An arginine on a helix of the bacterial esterase YbfF offers a binder both a positive tip for pairing and a long stem for packing. Around it lie a mixture of charged and nonpolar side chains and, nearby, an exposed β-strand. An 85-residue minibinder is modelled against this surface. None of these binders has been made or tested, so structures and outcomes alike are computed.

Target: MHYVSTGQGPAVVLIHGLFGNLDNLKNLANALEPHYQVIRVDLPNHGQSQHWQQMDYPQLAQECVNLLSTLAIPEAHFVGHSMGGKVAMALALLHPEKVTSLVVADIAPVSYSPRHQKVFAGLTSLPLDSKTTRKTALEHLLAADIDVGTAQFLLKNLQRTDTGFEWKMNLAGLIENYPQIIGWDMPNNSFNKPCFFIRGGESEYVTAEHTDAIMQQFPKVSAKTINGTGHWLHAQKPEIFNRLVVEFIDKHSV

Starting binder: MEWEDVEPTDDDIAAAAIAKGVKVRTEWDSNGRLSISGIDPEEFEEQIEEILARFRRENGVGEDSDDYKRLERALRRILRDLRRR

In silico complex, binder last:
Amino acid sequence: MHYVSTGQGPAVVLIHGLFGNLDNLKNLANALEPHYQVIRVDLPNHGQSQHWQQMDYPQLAQECVNLLSTLAIPEAHFVGHSMGGKVAMALALLHPEKVTSLVVADIAPVSYSPRHQKVFAGLTSLPLDSKTTRKTALEHLLAADIDVGTAQFLLKNLQRTDTGFEWKMNLAGLIENYPQIIGWDMPNNSFNKPCFFIRGGESEYVTAEHTDAIMQQFPKVSAKTINGTGHWLHAQKPEIFNRLVVEFIDKHSV
Amino acid sequence: MEWEDVEPTDDDIAAAAIAKGVKVRTEWDSNGRLSISGIDPEEFEEQIEEILARFRRENGVGEDSDDYKRLERALRRILRDLRRR
Repeated sequence: MHYVSTGQGPAVVLIHGLFGNLDNLKNLANALEPHYQVIRVDLPNHGQSQHWQQMDYPQLAQECVNLLSTLAIPEAHFVGHSMGGKVAMALALLHPEKVTSLVVADIAPVSYSPRHQKVFAGLTSLPLDSKTTRKTALEHLLAADIDVGTAQFLLKNLQRTDTGFEWKMNLAGLIENYPQIIGWDMPNNSFNKPCFFIRGGESEYVTAEHTDAIMQQFPKVSAKTINGTGHWLHAQKPEIFNRLVVEFIDKHSV
Repeated sequence: MEWEDVEPTDDDIAAAAIAKGVKVRTEWDSNGRLSISGIDPEEFEEQIEEILARFRRENGVGEDSDDYKRLERALRRILRDLRRR
């Protein structure tokens, strides 16, 4: 699993969401690195990490354990956004001794209904030949009824080649494993260390109906809403998001 | 469990205002106190007036508003902390 490590001190691992990469959490990493060793990862099938034909949350959690072992880190704080939040929750449930505390940004420990059909259609139909530019790629995704913020985020995965463009992520693998990515088939146990759930006030990903599911598996939870943000809360109001995360991690370190 | 709405602190507002116009490194302590580095105190002091002017324009407020006064106090405190480093 590809990673970047910055700073020194207690370890904090940052995990991006679906179609993301480790650069998505660089702003938070900058806020943490004065006092922490911050490890940003590319999940399998994303960024510069290995491609898997099959993926599920237990396998992703084990990959995080393998990363900690490679780095000689016995335990760390984990911060995950969206899919990365599900990875971090799975890690906390399956390997609680590896997790000092948990921060989950804008996702719940539940199965979701499919919601990425337009994204998959736009990404798979995008021309990748030498006639494509970043401008025409953006226009293509907007024409597929993908909002501009999401389209710009997705296009961070587009990289130049000698003959046009290619996707950095394993697009086919992510589409094939989408049922596992949106699902939640974890053991019915709980993680009994500090947890912090943060949601965007305009996001549909986490609502009051998810409260019971969160409490069942993460009973030592605090929960906050950042008003005026959606699913991309860490990018939309990074100052507030970073402050909340730093405060929580500081409280549960040392 | 209840979802607590986050009220922006004076330092949250200052951080956002600084980020719009000044290249600095930011740091938060465990009490939510903002500090900055990567800028000379004299240069930051000059930037405060521009930050405040932009805040007044963007929010349609004058120097008598509570929001303006809170931002100015936060920026001046951040400047004092920067001078002590």

Mutations are always in the binder. Each mutant is built on, and compared with, the best design so far, called the incumbent.

## Mutant 1: W3F/E27T

Trp3, in the binder's N-terminal loop, lies among target residues Phe197, Ile198, Arg199, Val206, Ile214, Ala223 and Lys224. Glu27, on its first strand, rests on the target's Pro34 and hydrogen-bonds to His35. The W3F/E27T variant is predicted to engage the target more strongly than the start, and becomes the incumbent.

Phe3 trades Ile198 for Thr211, while Thr27 keeps only Pro34. Elsewhere, binder Glu4 gains a salt bridge to target Lys224, and binder Asp5 a hydrogen bond to Asn227. The smaller ring may seat the loop better, though neither mutation is isolated.

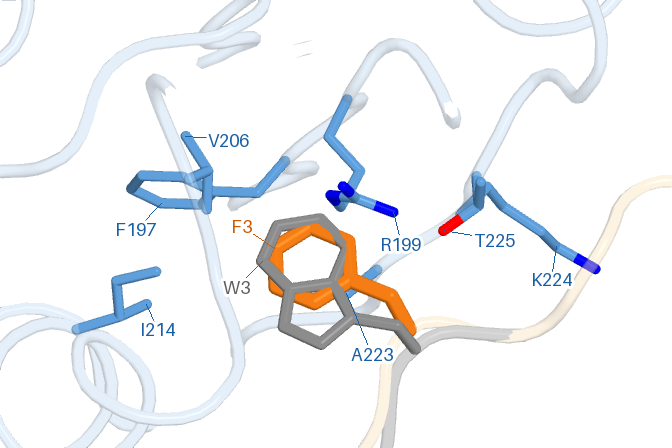
W3F, old side chain gray and new orange, with target residues including Phe197, Val206 and Ile214 in blue. These views use one predicted model apiece and draw its polar contacts as dashes; the discussion ignores those that don't recur across predictions.

## Mutant 2: A15V/R25Y/T27S

Ala15, on the binder's first helix, meets target Glu239. On the strand, Arg25 pairs with target Glu33 and Thr27 covers Pro34. These mutations compromise predicted affinity.

Val15 still meets Glu239, but Tyr25 exchanges the salt bridge for packing against target Asn30, and Ser27 only grazes Pro34. Removing a charge and a methyl group plausibly loosens the strand.

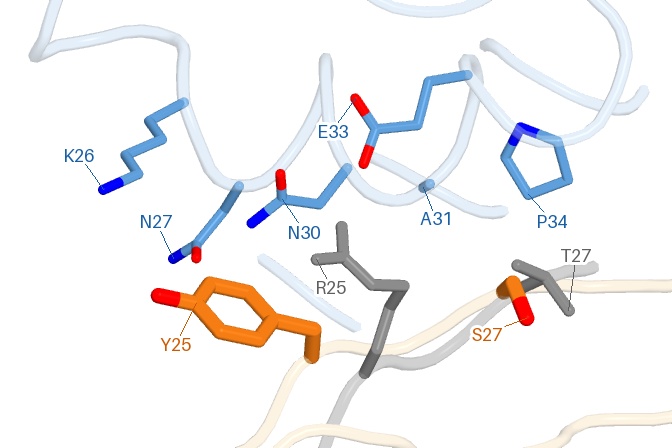
R25Y and T27S beside target Asn30, Glu33 and Pro34.

## Mutant 3: E4A/E7M/A16V

Binder Glu4 makes backbone hydrogen bonds with target Ala223 and Thr225, besides its salt bridge. Glu7 and Ala16 only brush the target's Arg243 and Glu239, respectively. With the incumbent as baseline, the mutations sharply lower predicted affinity.

No reliable binding geometry emerges. Alanine can still pair through its backbone, so the missing carboxylate is one suspect.

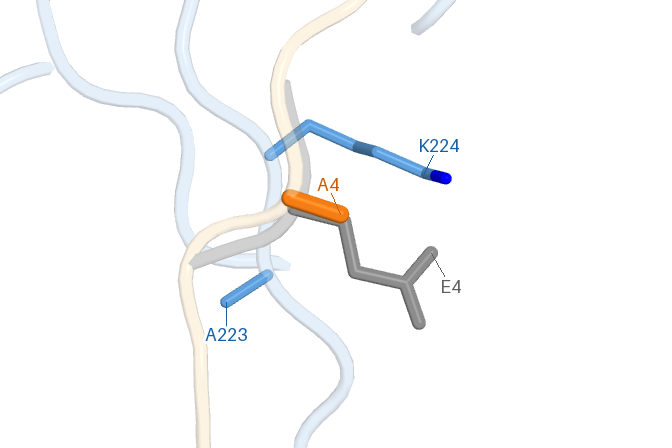
E4A beside target Ala223 and Lys224.

## Mutant 4: E2D/F3L/D29E

Phe3 fills the target's hollow around Phe197 and Ile214. Binder Glu2 skims Ala223, and Asp29 skims the target's Glu247 and Asp250. In a word, the prediction is worse, and by a wide margin.

The model cannot place this binder with confidence. Both acid swaps are conservative and peripheral, which suggests that leucine is a poor substitute for a flat ring.

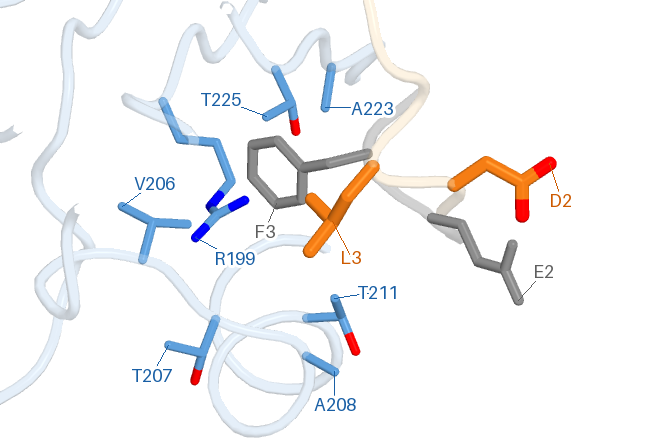
F3L and E2D near target Arg199, Val206, Thr211 and Ala223.

## Mutant 5: D12L/A15D/A16M

On the binder's helix, Asp12 lies against target Ile240 and forms a salt bridge with Arg243. Ala15 and, more faintly, Ala16 touch Glu239. The mutations render the binder far less sticky in the model.

Its position on the target becomes uncertain. Leucine cannot pair with Arg243, and Asp15 would put like charges together at Glu239.

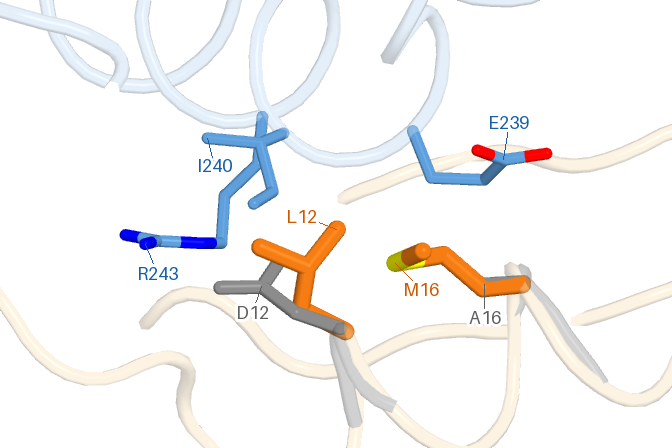
D12L and A16M, laid onto the earlier design's pose, near target Glu239, Ile240 and Arg243.

## Mutant 6: F3A/E4N/W28R

Binder Phe3 occupies the hollow, Glu4 pairs with target Lys224, and Trp28 spreads across target Glu239, Arg243 and Val246. Compared with the incumbent, this mutant shows a large predicted loss of affinity.

No trustworthy complex results. Aromatic packing and a charge pair are removed together, and Arg28 might also repel the target's arginine.

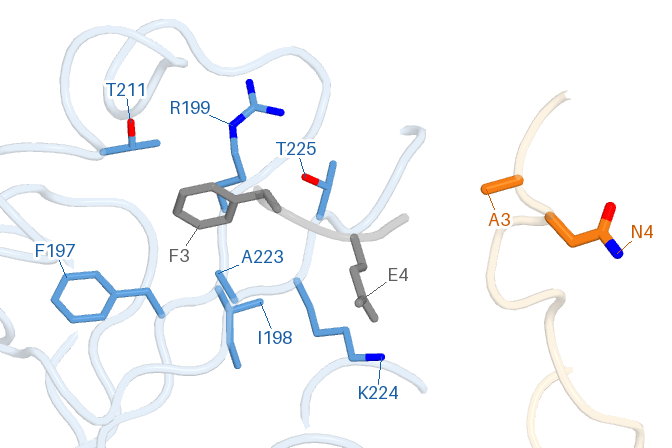
F3A and E4N, laid onto the earlier design's pose, near target Phe197, Arg199 and Lys224.

## Mutant 7: M1H/D12H

Binder Met1 nestles among the target's Thr211, Ile214, Met215, Val221 and Ala223, while Asp12 pairs with Arg243. The M1H/D12H variant is expected to engage the target much less strongly than the incumbent.

Its docking is unresolved. Histidine is probably too polar and rigid for the first site, and lacks the negative charge that suits the second.

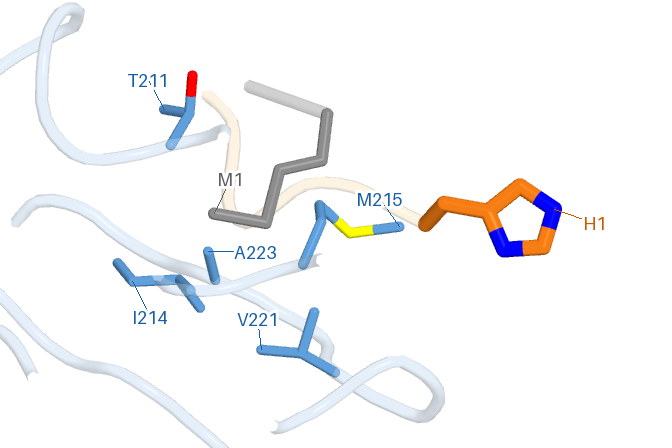
M1H, laid onto the earlier design's pose, among target Ile214, Met215 and Val221.

## Mutant 8: E2D/F3M/S30V

Binder Glu2 makes glancing contact with target Ala223, Phe3 sits in the hollow, and Ser30 leans on target Asp250. The mutations severely compromise predicted affinity.

The binder finds no dependable placement. Methionine, like leucine, may be unable to replace the ring, although both mutants also carry E2D.

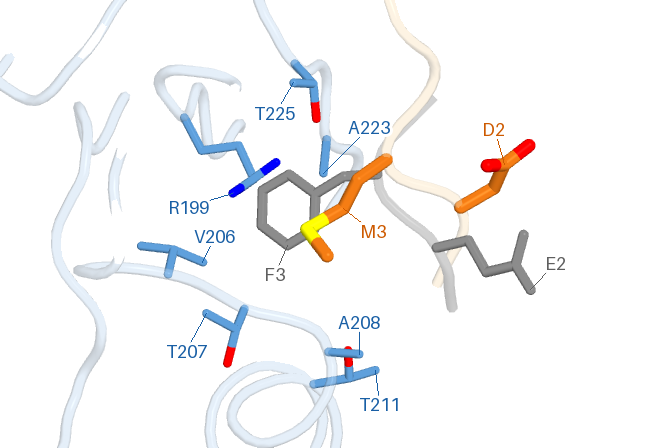
F3M and E2D near target Arg199, Val206 and Thr211.

## Mutant 9: T26M/D29N/K69E

Binder Thr26 lightly touches target Asn30 and Ala31, and Asp29 lightly touches Glu247 and Asp250. Lys69, on the third helix, has no lasting target contact. Against the incumbent, these mutations raise predicted affinity, and all are carried forward.

Met26 adds a faint touch on target Glu239, while Asn29 and Glu69 stay clear of the target. Binder Thr27 now packs against Ala31 and hydrogen-bonds to its backbone, though binder Gly32 loses its bond to Glu247. A better-seated strand or less repulsion between acids could explain the gain.

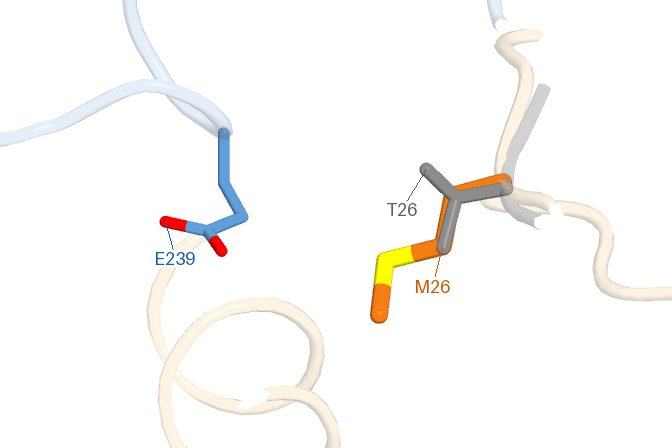
T26M beside target Glu239.

## Mutant 10: D12S/A15E/A19V

Binder Asp12 pairs with target Arg243, Ala15 abuts Glu239, and Ala19 just reaches that same glutamate. The predicted verdict is much worse.

No convincing arrangement appears. As in mutant 5, the helix gives up its salt bridge and presents an acid to an acid, so either could be responsible.

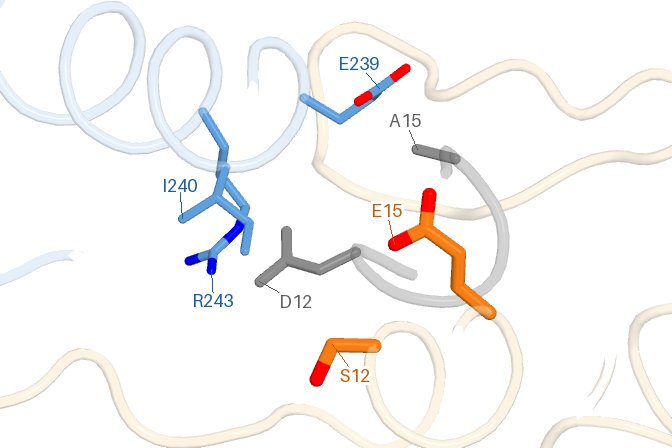
D12S and A15E facing target Glu239, Ile240 and Arg243.

## Mutant 11: P8Q/A15G/R25K

Binder Pro8 rests on target Ile240, and Ala15 on Glu239. Arg25 pairs with Glu33 and hydrogen-bonds to the backbone of target Asn30. The mutations leave the modelled binder far less sticky.

Gln8 keeps Ile240 and adds a hydrogen bond to Glu239, but Gly15 loses contact, Lys25 shifts to target His35, and Thr27 leaves Ala31. Lysine seemingly cannot reproduce arginine's forked hydrogen bonding, and glycine may weaken the helix.

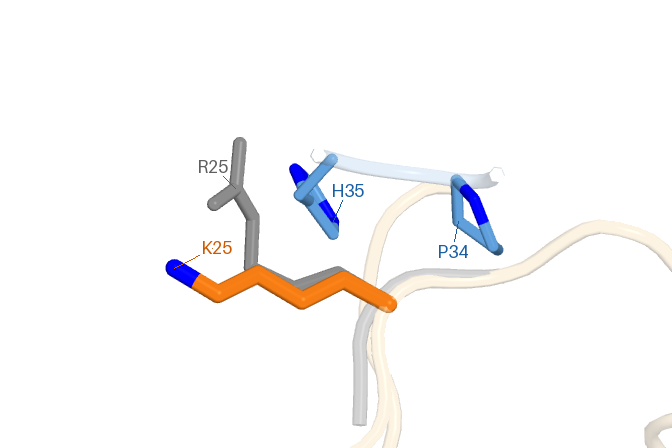
R25K near target Pro34 and His35, with the old binder laid onto the new pose.

## Mutant 12: D5E/V6N/A15I

Binder Asp5 grazes target Thr225 and Asn227. Val6 packs against Lys224 and Leu244 and pairs with Thr225 backbone to backbone, while Ala15 meets Glu239. Relative to the incumbent, the mutant shows a steep computed loss of affinity.

The binding mode is left undefined. Asparagine likely suits Val6's greasy surroundings poorly, and isoleucine may crowd Glu239.

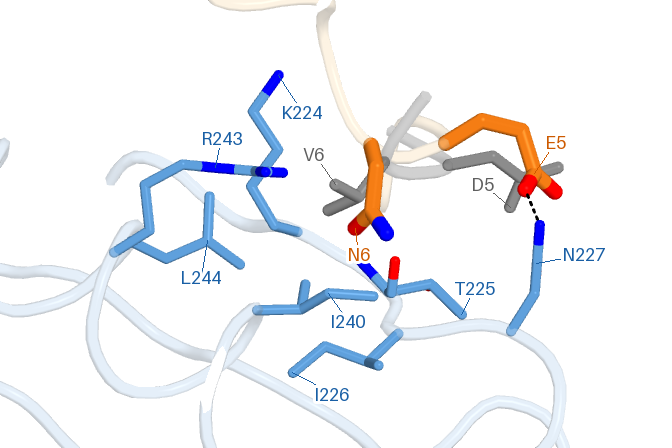
V6N and D5E near target Lys224, Thr225, Asn227 and Leu244.

## Mutant 13: E2K/V6Q

Binder Glu2 has only a passing contact with target Ala223, whereas Val6 sits against Lys224 and Leu244. The E2K/V6Q variant is predicted to engage the target far less strongly than the incumbent.

The model settles on no credible complex. A polar amide at position 6 is again suspect, though the charge reversal may contribute.

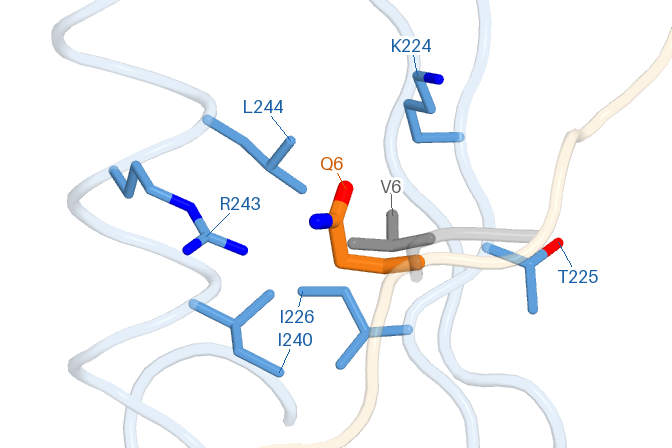
V6Q near target Lys224, Ile226 and Leu244.

## Mutant 14: E2R/E4R/V6I

Binder Glu2, Glu4 and Val6 run along the target's strand from Ala223 to Thr225, with Glu4 paired to Lys224. These mutations badly compromise expected affinity.

The backbone pairing survives and Ile6 keeps valine's contacts, but the salt bridge goes. Binder Pro8 also leaves Ile240, and Thr27 leaves Ala31. Swapping acids for arginines near the target's lysine is a plausible cause, although isoleucine's extra bulk cannot be excluded.

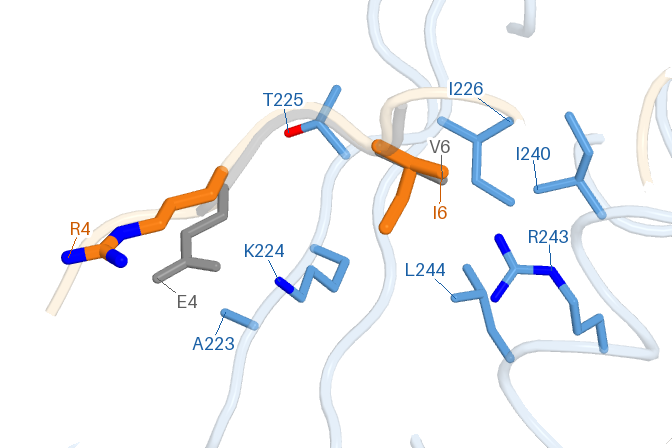
V6I and E4R near target Ala223, Lys224, Thr225 and Leu244.

## Mutant 15: M1F/A15T

Binder Met1 lies among target Thr211, Ile214, Met215 and Val221, and Ala15 against Glu239. Taking the incumbent as baseline, M1F/A15T greatly lowers predicted affinity.

Phe1 keeps those neighbors and adds Ala223, and Thr15 still meets Glu239, so the local contacts do not explain the drop. Farther off, binder Trp28 loses Arg243 and Thr27 loses Ala31, hinting that the binder has shifted.

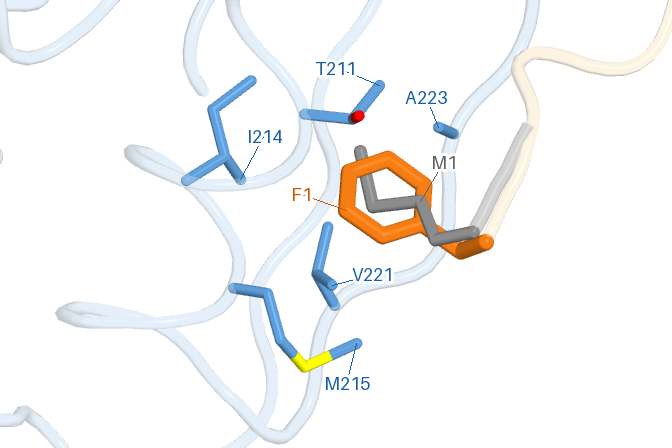
M1F among target Thr211, Ile214, Met215, Val221 and Ala223.

## What the site favors

The best design is mutant 9, which carries W3F/T26M/E27T/D29N/K69E and has a confidently predicted interface.

Final binder: MEFEDVEPTDDDIAAAAIAKGVKVRMTWNSNGRLSISGIDPEEFEEQIEEILARFRRENGVGEDSDDYERLERALRRILRDLRRR

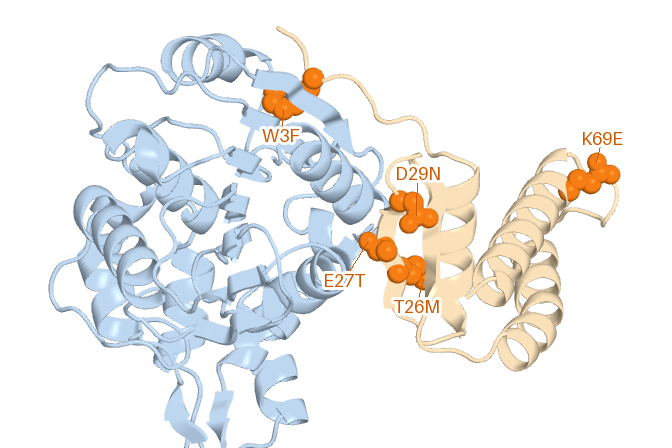
The final complex, target pale blue and binder pale orange, with side chains that differ from the start as orange spheres.

The predictions favor an extended N-terminus paired with the target's backbone at Ala223 and Thr225. Along it, the binder does best with a flexible, nonpolar Met1 by Met215, an aromatic Phe3 by Phe197, an acidic Glu4 by Lys224, a compact Val6 by Leu244 and Pro8 on Ile240. Its helix offers Asp12 to the target's Arg243 and a small Ala15 to Glu239. Its strand supplies Arg25 for target Glu33, Thr27 for Ala31 and Pro34, and the broad ring of Trp28 for Arg243 and Val246.

The predictions disfavor nonaromatic residues at binder position 3, polar ones at 6, loss of the acids at 4 and 12 or the arginine at 25, and replacement of Met1 or Ala15. Because every mutant combines mutations, each of these preferences remains an inference.